Student: The starting design is an antibody Fv against an XRE family transcriptional regulator from Clostridia.

The target sequence is: MEVYKVIGCEMKNKGVTQTWVVNEANALDKSLNLTNNKLSAILSGKRKIAGEEFIALCRVLGLETHNFISKEKNASKAS

The starting design is: VH: EVQLVESGGGLVQPGGSLRLSCAASGYTVTNSLIHWVRQAPGKGLEWIGGIDFNDLQTIFSPKFKGRFTISADTSKNTAYLQMNSLRAEDTAVYYCARQYGTPGLDYWGQGTLVTVSS VL: DIQMTQSPSSLSASVGDRVTITCRASSSDPYDEVHWYQQKPGKAPKLLIYSTDDLESGVPSRFSGSRSGTDFTLTISSLQPEDFATYYCQQRRGPITFGQGTKVEIK

Predicted structure:
């Protein structure tokens, strides 16, 4: 599963919204300047996720590297 | 000037329904969430749920899902809390509060009192 | 859902005292953050600190927040007359929950 799909899946599992995630990520890394438009493009696969964005999103959502390594993602574990 | 104005509170009988409104202005409302938080007399704060004005997605406390619904009218920058099957324990001051730019609920309305009594 | 156990439920203090209030999360997620609110009688809550230790604009520097493990702490370094209020913590993950509140009263 693509990285952005794992992120989107976890947002749904945690019951959080896109604006909520943007606000949290920007609080963790004040230079990040994530926007709703940027995150929407990431989640649809139209924009590559930058390393700093990936780190911030993982911290916000409680994701670790093992959540992304296997094609059998563990996102369904939280549902 | 940022404003959140709640309205629609009042006296209602058990089993009744009430719709609260929260009109938001003075900032880019489409980049925010509006949350509903209630406080029973002499008690603590209790989160009900919220709505993201970017895409109208809602989030809910499991306690209130089913009896309460949240919606918005983007043309009016107004969020709504529809409360059904009201009970005496729903008596509280109901606040709307925004989340904008940073985490946390950084601006709160004045609250509107809902009293559920015969 | 993460439960926030706030302690103490109330305290009495004098102007000038150092006051600490603790919220304990039921989960040990290292990325958890907590927000802190002040509420005076008959008023809406006011955000003091977001994301554990970020001071909201216009809030006096005598307020600070910190974390140790699952314990999140609000500190008032030198209590002022306007600080007598009820304080709430809020966790930010999934469904939002508030602590039960800590009432700070004049001694």
């Amino acid at each position: 599963m693509e990285v952005y799909k794992v992120i989107g899946c976890e947002m749904k599992n945690k019951g959080v919204t896109q604006t909520w995630v943007v606000n949290e990520a920007n609080a963790l890394d004040k230079s990040l300047n994530l926007t709703n438009n940027k995150l929407s493009a990431i989640l649809s696969g139209k924009r590559k996720i930058a390393g700093e964005e990936f780190i911030a999103l993982c911290r916000v959502l409680g994701l670790e590297t093992h959540n992304f390594i296997s094609k059998e993602k563990n996102a369904s574990k939280a549902s | 000037e940022v404003q959140l104005v709640e309205s629609g509170g009042g006296l209602v009988q058990p089993g009744g329904s009430l719709r609260l409104s929260c009109a938001a202005s003075g900032y880019t409302v489409t980049n925010s969430l509006i949350h509903w938080v209630r406080q029973a007399p002499g008690k603590g704060l209790e989160w009900i749920g919220g709505i993201d004005f970017n895409d109208l997605q809602t989030i809910f406390s499991p306690k209130f899902k089913g009896r309460f619904t949240i919606s918005a009218d983007t043309s009016k920058n107004t969020a709504y809390l529809q409360m059904n099957s009201l009970r005496a324990e729903d008596t509280a001051v109901y606040y709307c509060a925004r989340q904008y730019g940073t985490p946390g609920l950084d601006y709160w309305g004045q609250g509107t009192l809902v009293t559920v009594s015969s | 859902d993460i439960q926030m156990t706030q302690s103490p439920s109330s305290l009495s203090a004098s102007v000038g005292d150092r006051v600490t209030i603790t919220c304990r999360a039921s989960s040990s997620d290292p990325y958890d953050e907590v927000h802190w609110y002040q509420q005076k009688p008959g008023k809406a809550p006011k955000l003091l600190i977001y994301s554990t230790d970020d001071l909201e604009s216009g809030v006096p520097s005598r307020f600070s927040g910190s974390r140790s493990g699952t314990d999140f702490t609000l500190t008032i370094s030198s209590l002022q007359p306007e600080d007598f209020a009820t304080y709430y913590c809020q966790q930010r993950r999934g469904p939002i929950t508030f602590g039960q509140g800590t009432k700070v009263e004049i001694k």

How does the antibody sit on the target?

Tutor: Every structure and outcome here is computed, from predicted complexes judged at their interface, and none is measured. Numbering runs sequentially along each chain.

Heavy-chain Asp52 hydrogen-bonds to target Thr17 and Thr19, where a loop enters a helix. Nearby, heavy-chain Leu33 rests against those threonines and target Trp20, while heavy-chain CDR-H3 meets target Asn23, Glu24 and Ala27. Light-chain Arg92 lies against target Trp20 and forms a salt bridge with Glu24. Light-chain Asp54 pairs with target Lys30, and light-chain Tyr31 and Arg93 contact the region around target Arg59. This design is our first template, the running best on which edits are made.

Student: What happens in the first round, with heavy-chain asparagine 54 to threonine?

Tutor: It scores far below the template. In CDR-H2, Asn54 rests against target Asn36, whereas threonine hydrogen-bonds to target Thr19. Elsewhere, heavy-chain Gln99 and Gly101 lose their hydrogen bonds to target Asn23, and light-chain Arg93 loses its bond to the backbone of target Arg59. The new bond may come at the price of shifting the wider interface.

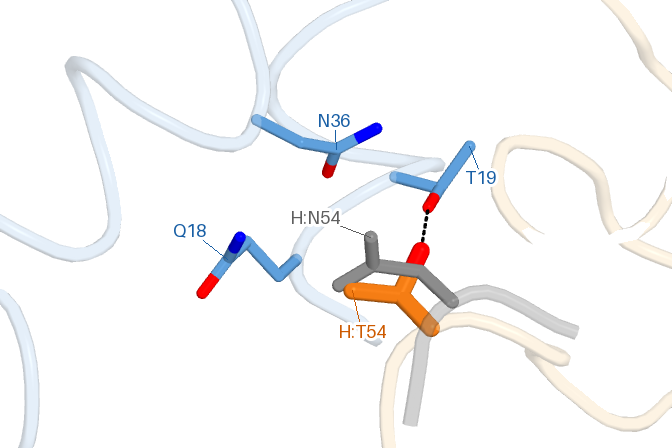
Heavy-chain asparagine 54 (gray) to threonine (orange), with target Gln18, Thr19 and Asn36 in blue. Only one of the repeated predictions is pictured each time, with dashes for its possible hydrogen bonds; the discussion ignores those that don't recur across predictions.

Student: What about heavy-chain glutamine 99 to glutamate, together with light-chain glycine 94 to proline?

Tutor: The pair is predicted to stabilize the complex, and both edits enter the template. In CDR-L3, Gly94 only grazes target Lys14 and Val16, while proline sets its nonpolar ring against target Val16 and Trp20. In CDR-H3, glutamate keeps the hydrogen bond to target Asn23 but brings negative charge near target Glu24. Heavy-chain Gly101 loses its backbone bond to Asn23, and light-chain Arg92 its packing against Trp20. Proline's added contact and rigidity could outweigh those costs, but neither edit is tried alone, so neither can take the credit.

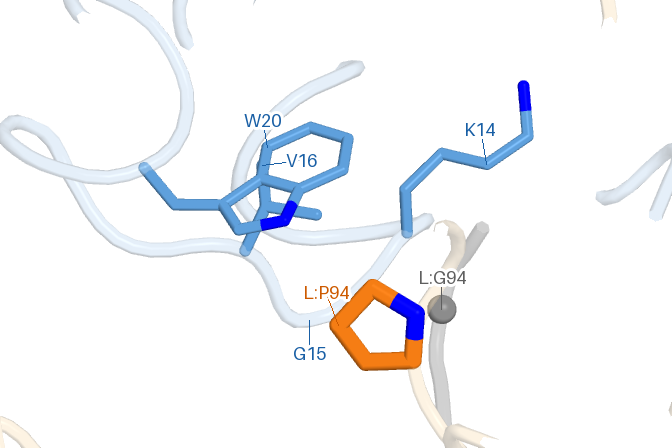
Light-chain glycine 94 to proline, with target Lys14, Gly15, Val16 and Trp20.

Student: And heavy-chain threonine 102 to serine?

Tutor: It scores level with the template, so threonine stays. Either residue at this CDR-H3 position only brushes target Asn23, suggesting that threonine's extra methyl group contributes little.

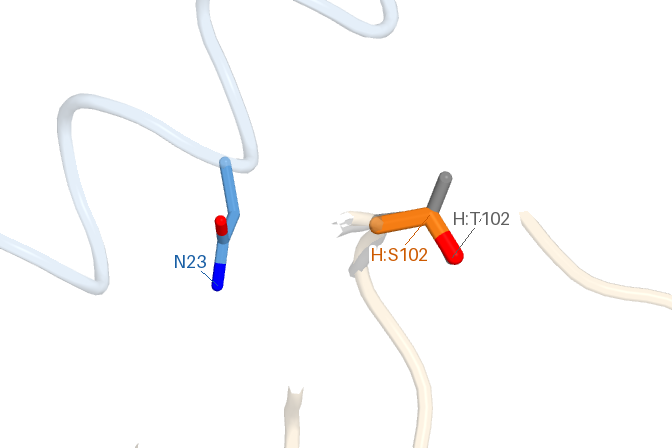
Heavy-chain threonine 102 to serine, beside target Asn23.

Student: How does light-chain arginine 92 to tyrosine fare?

Tutor: It is predicted to destabilize the complex greatly. This CDR-L3 arginine lies against target Glu24 and forms a salt bridge with it, while its backbone hydrogen-bonds to target Trp20. With tyrosine, the antibody cannot be placed reliably, so its new contacts are unknown. Losing the positive partner for Glu24 is a plausible cause.

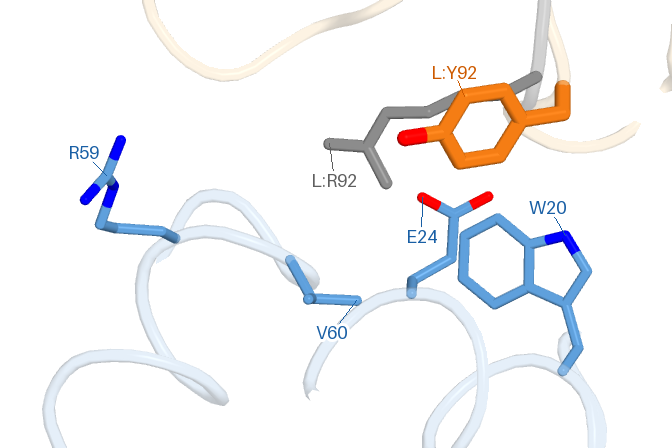
Light-chain arginine 92 to tyrosine, laid onto the template's pose, with target Trp20, Glu24, Arg59 and Val60.

Student: What does light-chain tyrosine 31 to arginine do?

Tutor: The score hardly moves, and the template keeps tyrosine. Both side chains reach from CDR-L1 to target Arg59, and arginine also touches target Gly62. Heavy-chain Asn31 and Gly101 gain hydrogen bonds to target Asn36 and Asn23, respectively, and light-chain Arg92 regains its packing against target Trp20. However, heavy-chain Pro103 comes away from target Asn23 and Glu24, so the gains and losses may cancel.

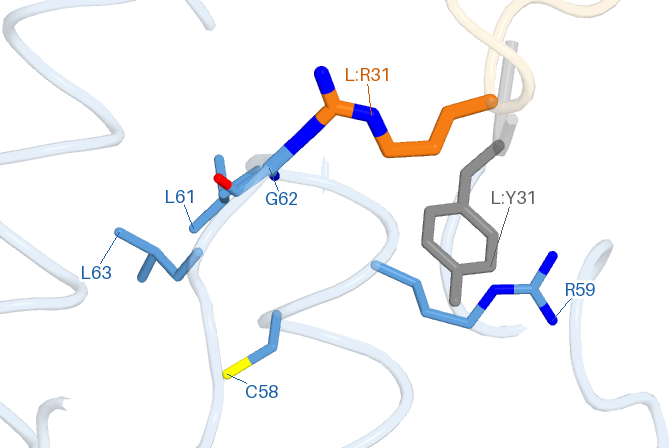
Light-chain tyrosine 31 to arginine, with target Cys58, Arg59, Leu61, Gly62 and Leu63.

Student: This round takes heavy-chain aspartate 52 to tyrosine. What is the result?

Tutor: It scores far below the template. Aspartate fits against target Thr17 and Thr19, hydrogen-bonding to their side chains and to the Thr19 backbone. The tyrosine variant yields no trustworthy arrangement. A compact carboxylate suits such closely spaced hydrogen-bond donors, and a large ring probably cannot stand in for it.

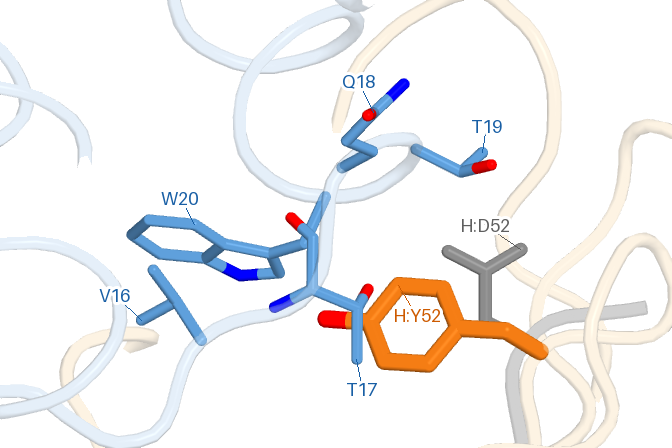
Heavy-chain aspartate 52 to tyrosine, laid onto the template's pose, with target Val16 through Trp20.

Student: What about heavy-chain asparagine 31 to tyrosine?

Tutor: That edit is predicted to destabilize the complex strongly. The CDR-H1 asparagine makes only glancing contact with target Thr19 and Asn36, and tyrosine just skims Thr19. These contacts do not explain so large a drop.

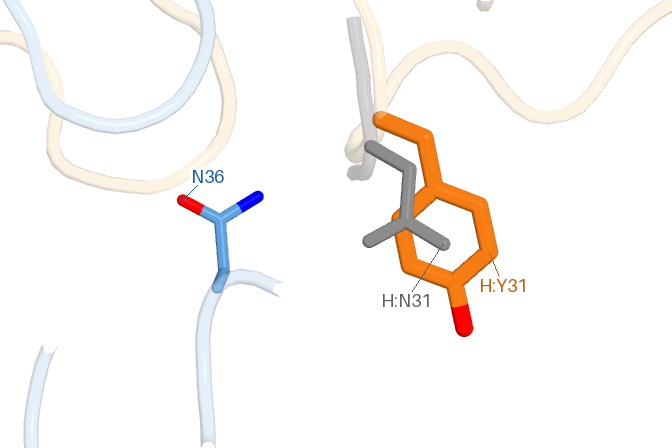
Heavy-chain asparagine 31 to tyrosine, with target Asn36.

Student: And light-chain aspartate 54 to asparagine?

Tutor: It scores about the same as the template, which keeps aspartate. The salt bridge from CDR-L2 to target Lys30 becomes a hydrogen bond. A neutral polar partner seems to serve this lysine about as well as a charged one.

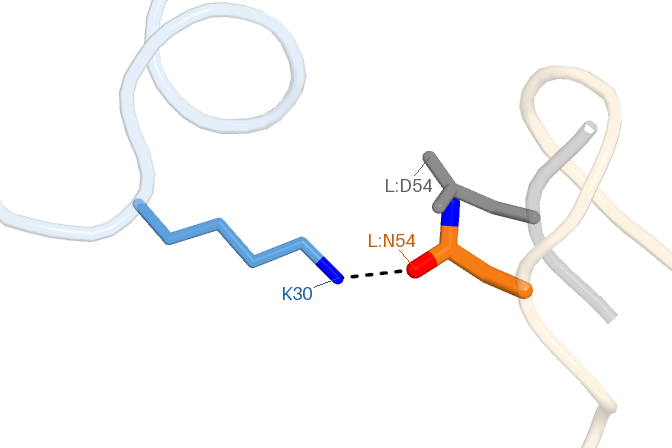
Light-chain aspartate 54 to asparagine, beside target Lys30.

Student: How does heavy-chain serine 32 to glutamate compare?

Tutor: It scores below the template. Both residues sit in CDR-H1 at the fringe of target Thr19, so the longer, charged side chain finds no new partner. Neighboring heavy-chain Asn31 gains a hydrogen bond to target Asn36, which leaves the decline unexplained by the contacts.

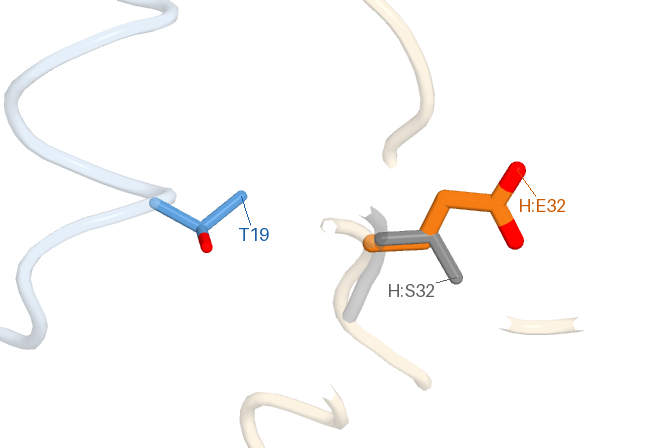
Heavy-chain serine 32 to glutamate, beside target Thr19.

Student: What comes of light-chain isoleucine 96 to leucine?

Tutor: It scores above the template and is carried forward. Isoleucine in CDR-L3 has no consistent contact with the target, and leucine only just reaches target Trp20. Around it, heavy-chain Ile59 now settles against Trp20, and light-chain Arg92 gains a hydrogen bond to the backbone of target Val60. Like charges also separate: heavy-chain Glu99 from target Glu24, and light-chain Arg93 from target Lys14. Moving the side chain's branch point may help indirectly, by letting other residues fit better.

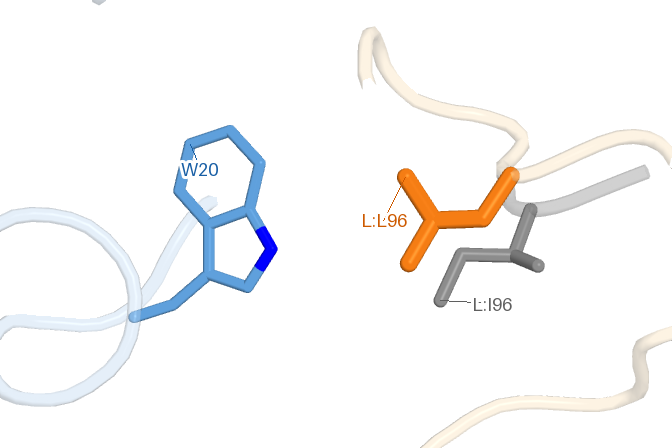
Light-chain isoleucine 96 to leucine, beside target Trp20.

Student: What happens with heavy-chain glycine 101 to aspartate?

Tutor: The variant scores far below the new template. Like glycine, aspartate at this CDR-H3 position scarcely meets target Asn23. Heavy-chain Glu99, though, loses its hydrogen bond to Asn23 and again sits near target Glu24. Heavy-chain Leu33 gains contact with target Thr17, but heavy-chain Ile59 leaves target Trp20. Adding a side chain may distort the loop and the way the antibody sits.

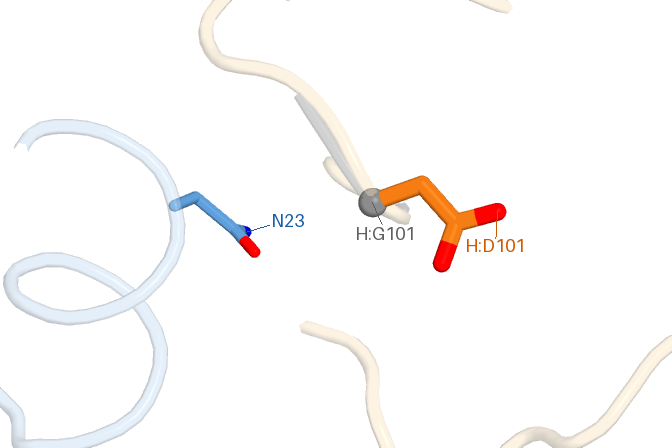
Heavy-chain glycine 101 to aspartate, beside target Asn23.

Student: And heavy-chain aspartate 52 to serine, combined with light-chain arginine 92 to glycine?

Tutor: Together they are predicted to destabilize the complex severely. The edits remove the carboxylate that bonds to target Thr17 and Thr19, along with the arginine that pairs with target Glu24, lies against Trp20 and bonds to the backbone of Arg59 and Val60. No dependable pose emerges, and this round cannot divide the damage between the edits.

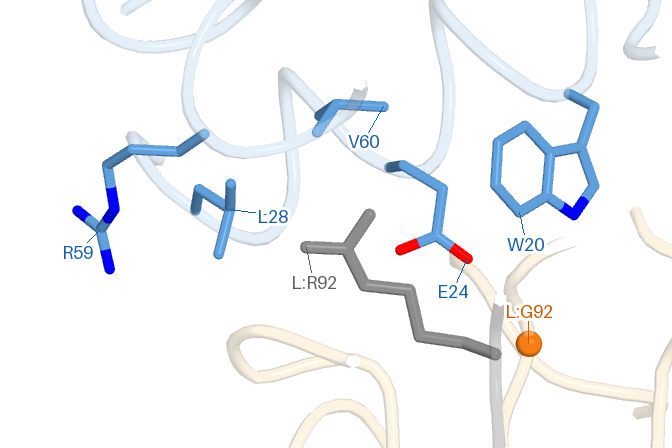
Light-chain arginine 92 to glycine, laid onto the template's pose, with target Trp20, Glu24, Leu28, Arg59 and Val60.

Student: What about light-chain tyrosine 31 to phenylalanine?

Tutor: Predicted stability is essentially unchanged, and tyrosine stays. Either ring rests against target Arg59, so the hydroxyl appears dispensable. Heavy-chain Glu99 moves back near target Glu24 with no evident net cost.

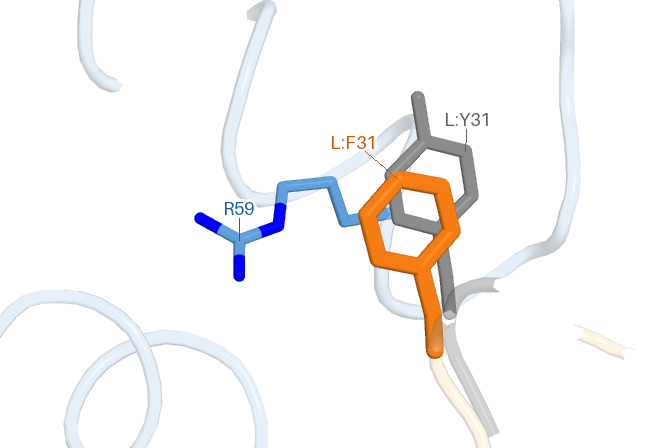
Light-chain tyrosine 31 to phenylalanine, beside target Arg59.

Student: How does heavy-chain glycine 101 to isoleucine fare?

Tutor: It scores far below the template. Contact with target Asn23 remains marginal and, as with aspartate, heavy-chain Ile59 loses target Trp20 while heavy-chain Leu33 gains target Thr17. Since charged and nonpolar replacements share this pattern, the position probably depends on glycine's small size or backbone freedom.

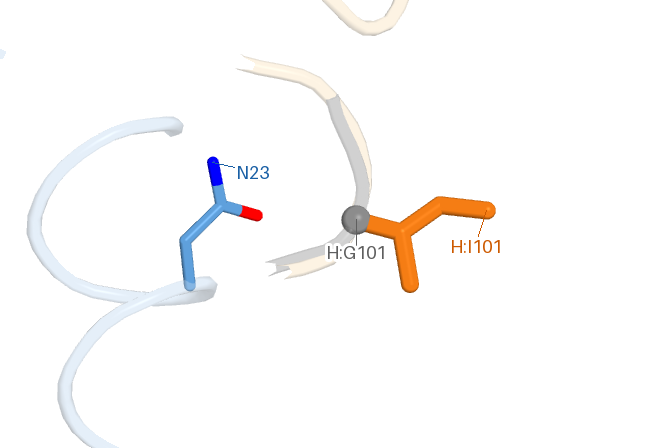
Heavy-chain glycine 101 to isoleucine, beside target Asn23.

Student: What does light-chain glutamate 33 to leucine do?

Tutor: It is predicted to stabilize the complex and joins the template. Glutamate in CDR-L1 lies against target Leu28, whereas leucine covers both Ala27 and Leu28. This nonpolar patch of helix likely prefers a hydrocarbon neighbor to a charged one. Elsewhere, heavy-chain Asn31 gains a hydrogen bond to target Asn36, heavy-chain Pro103 leaves target Asn23, and light-chain Arg92 loses its bond to the backbone of target Val60.

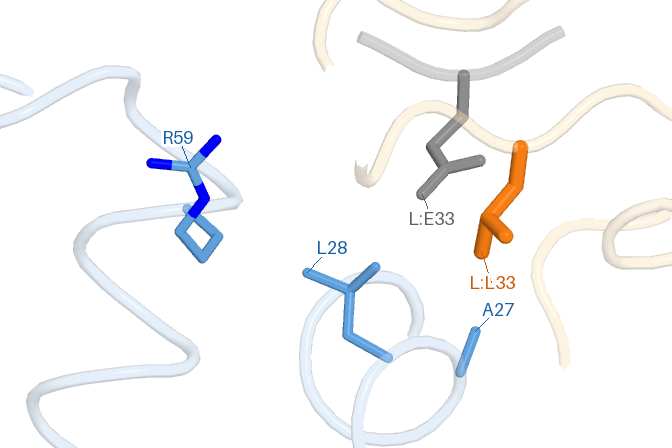
Light-chain glutamate 33 to leucine, with target Ala27, Leu28 and Arg59.

Student: And light-chain arginine 92 to aspartate?

Tutor: That scores far below the template. Arginine lies along target Trp20 and makes the salt bridge to Glu24, while the aspartate variant has no reliable placement. Repulsion from Glu24 may contribute, but neutral tyrosine also fares badly, so the loss of arginine's charge and reach is the likelier common cause.

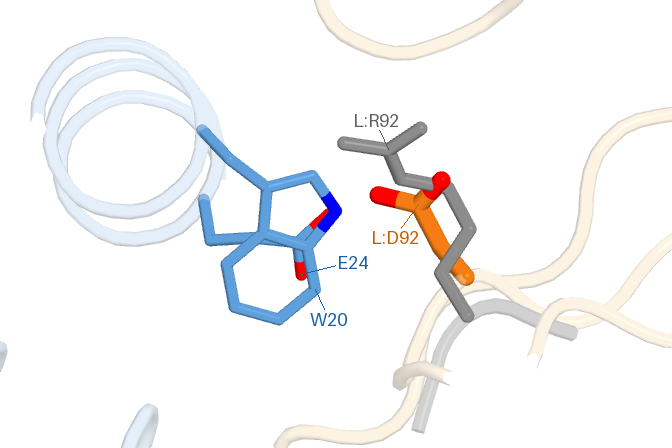
Light-chain arginine 92 to aspartate, laid onto the template's pose, with target Trp20 and Glu24.

Student: What about heavy-chain aspartate 52 to proline?

Tutor: It is predicted to destabilize the complex greatly. In this template, aspartate bonds to the side chains of target Thr17 and Thr19 and the backbone of Gln18 and Thr19. The proline variant's pose is too uncertain to read. Like tyrosine, proline lacks the carboxylate that this network seems to need, and it may also bend the loop.

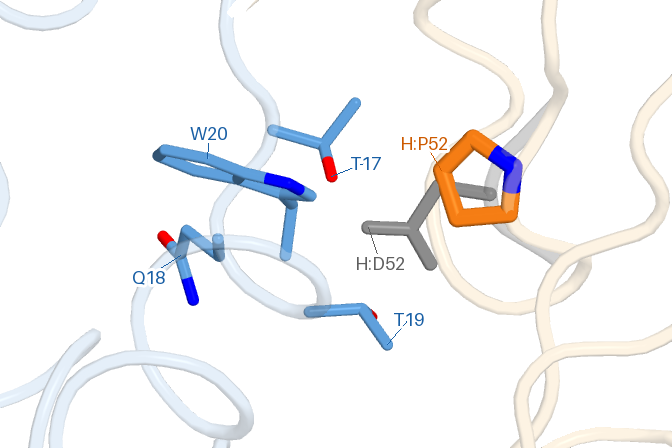
Heavy-chain aspartate 52 to proline, with target Thr17, Gln18, Thr19 and Trp20.

Student: Which design comes out best overall?

Tutor: The one carrying heavy-chain glutamine 99 to glutamate, plus light-chain glutamate 33 to leucine, glycine 94 to proline and isoleucine 96 to leucine. It scores far above the starting design, and its interface is predicted with confidence.

Its sequence is: VH: EVQLVESGGGLVQPGGSLRLSCAASGYTVTNSLIHWVRQAPGKGLEWIGGIDFNDLQTIFSPKFKGRFTISADTSKNTAYLQMNSLRAEDTAVYYCAREYGTPGLDYWGQGTLVTVSS VL: DIQMTQSPSSLSASVGDRVTITCRASSSDPYDLVHWYQQKPGKAPKLLIYSTDDLESGVPSRFSGSRSGTDFTLTISSLQPEDFATYYCQQRRPPLTFGQGTKVEIK

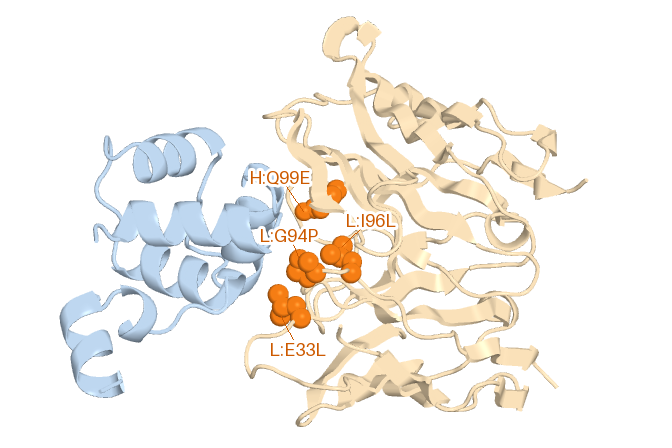
The whole final complex, with the target in pale blue, the antibody in pale orange and the side chains that differ from the start as orange spheres.

Student: So what does this target want from a binder?

Tutor: The predictions favor keeping a short carboxylate at heavy-chain 52, to bond with target Thr17 through Thr19, and a long, positive arginine at light-chain 92, to lie along target Trp20 and pair with Glu24. Every variant that replaces either scores far lower.

Around these anchors, they favor nonpolar fit: leucine at light-chain 33 against target Ala27 and Leu28, and leucine at light-chain 96 near target Trp20, which heavy-chain Leu33 and Ile59 also cover. Light-chain Pro94 against Trp20 and heavy-chain Glu99 bonded to target Asn23 are supported only as a pair.

There is some latitude at light-chain 31, which tolerates phenylalanine or arginine, at light-chain 54, which accepts asparagine, and at heavy-chain 102, which accepts serine. Sparse contact does not make a position safe to edit, however. In the heavy chain, the predictions favor leaving Gly101 without a side chain, and avoiding tyrosine at 31, glutamate at 32 and threonine at 54.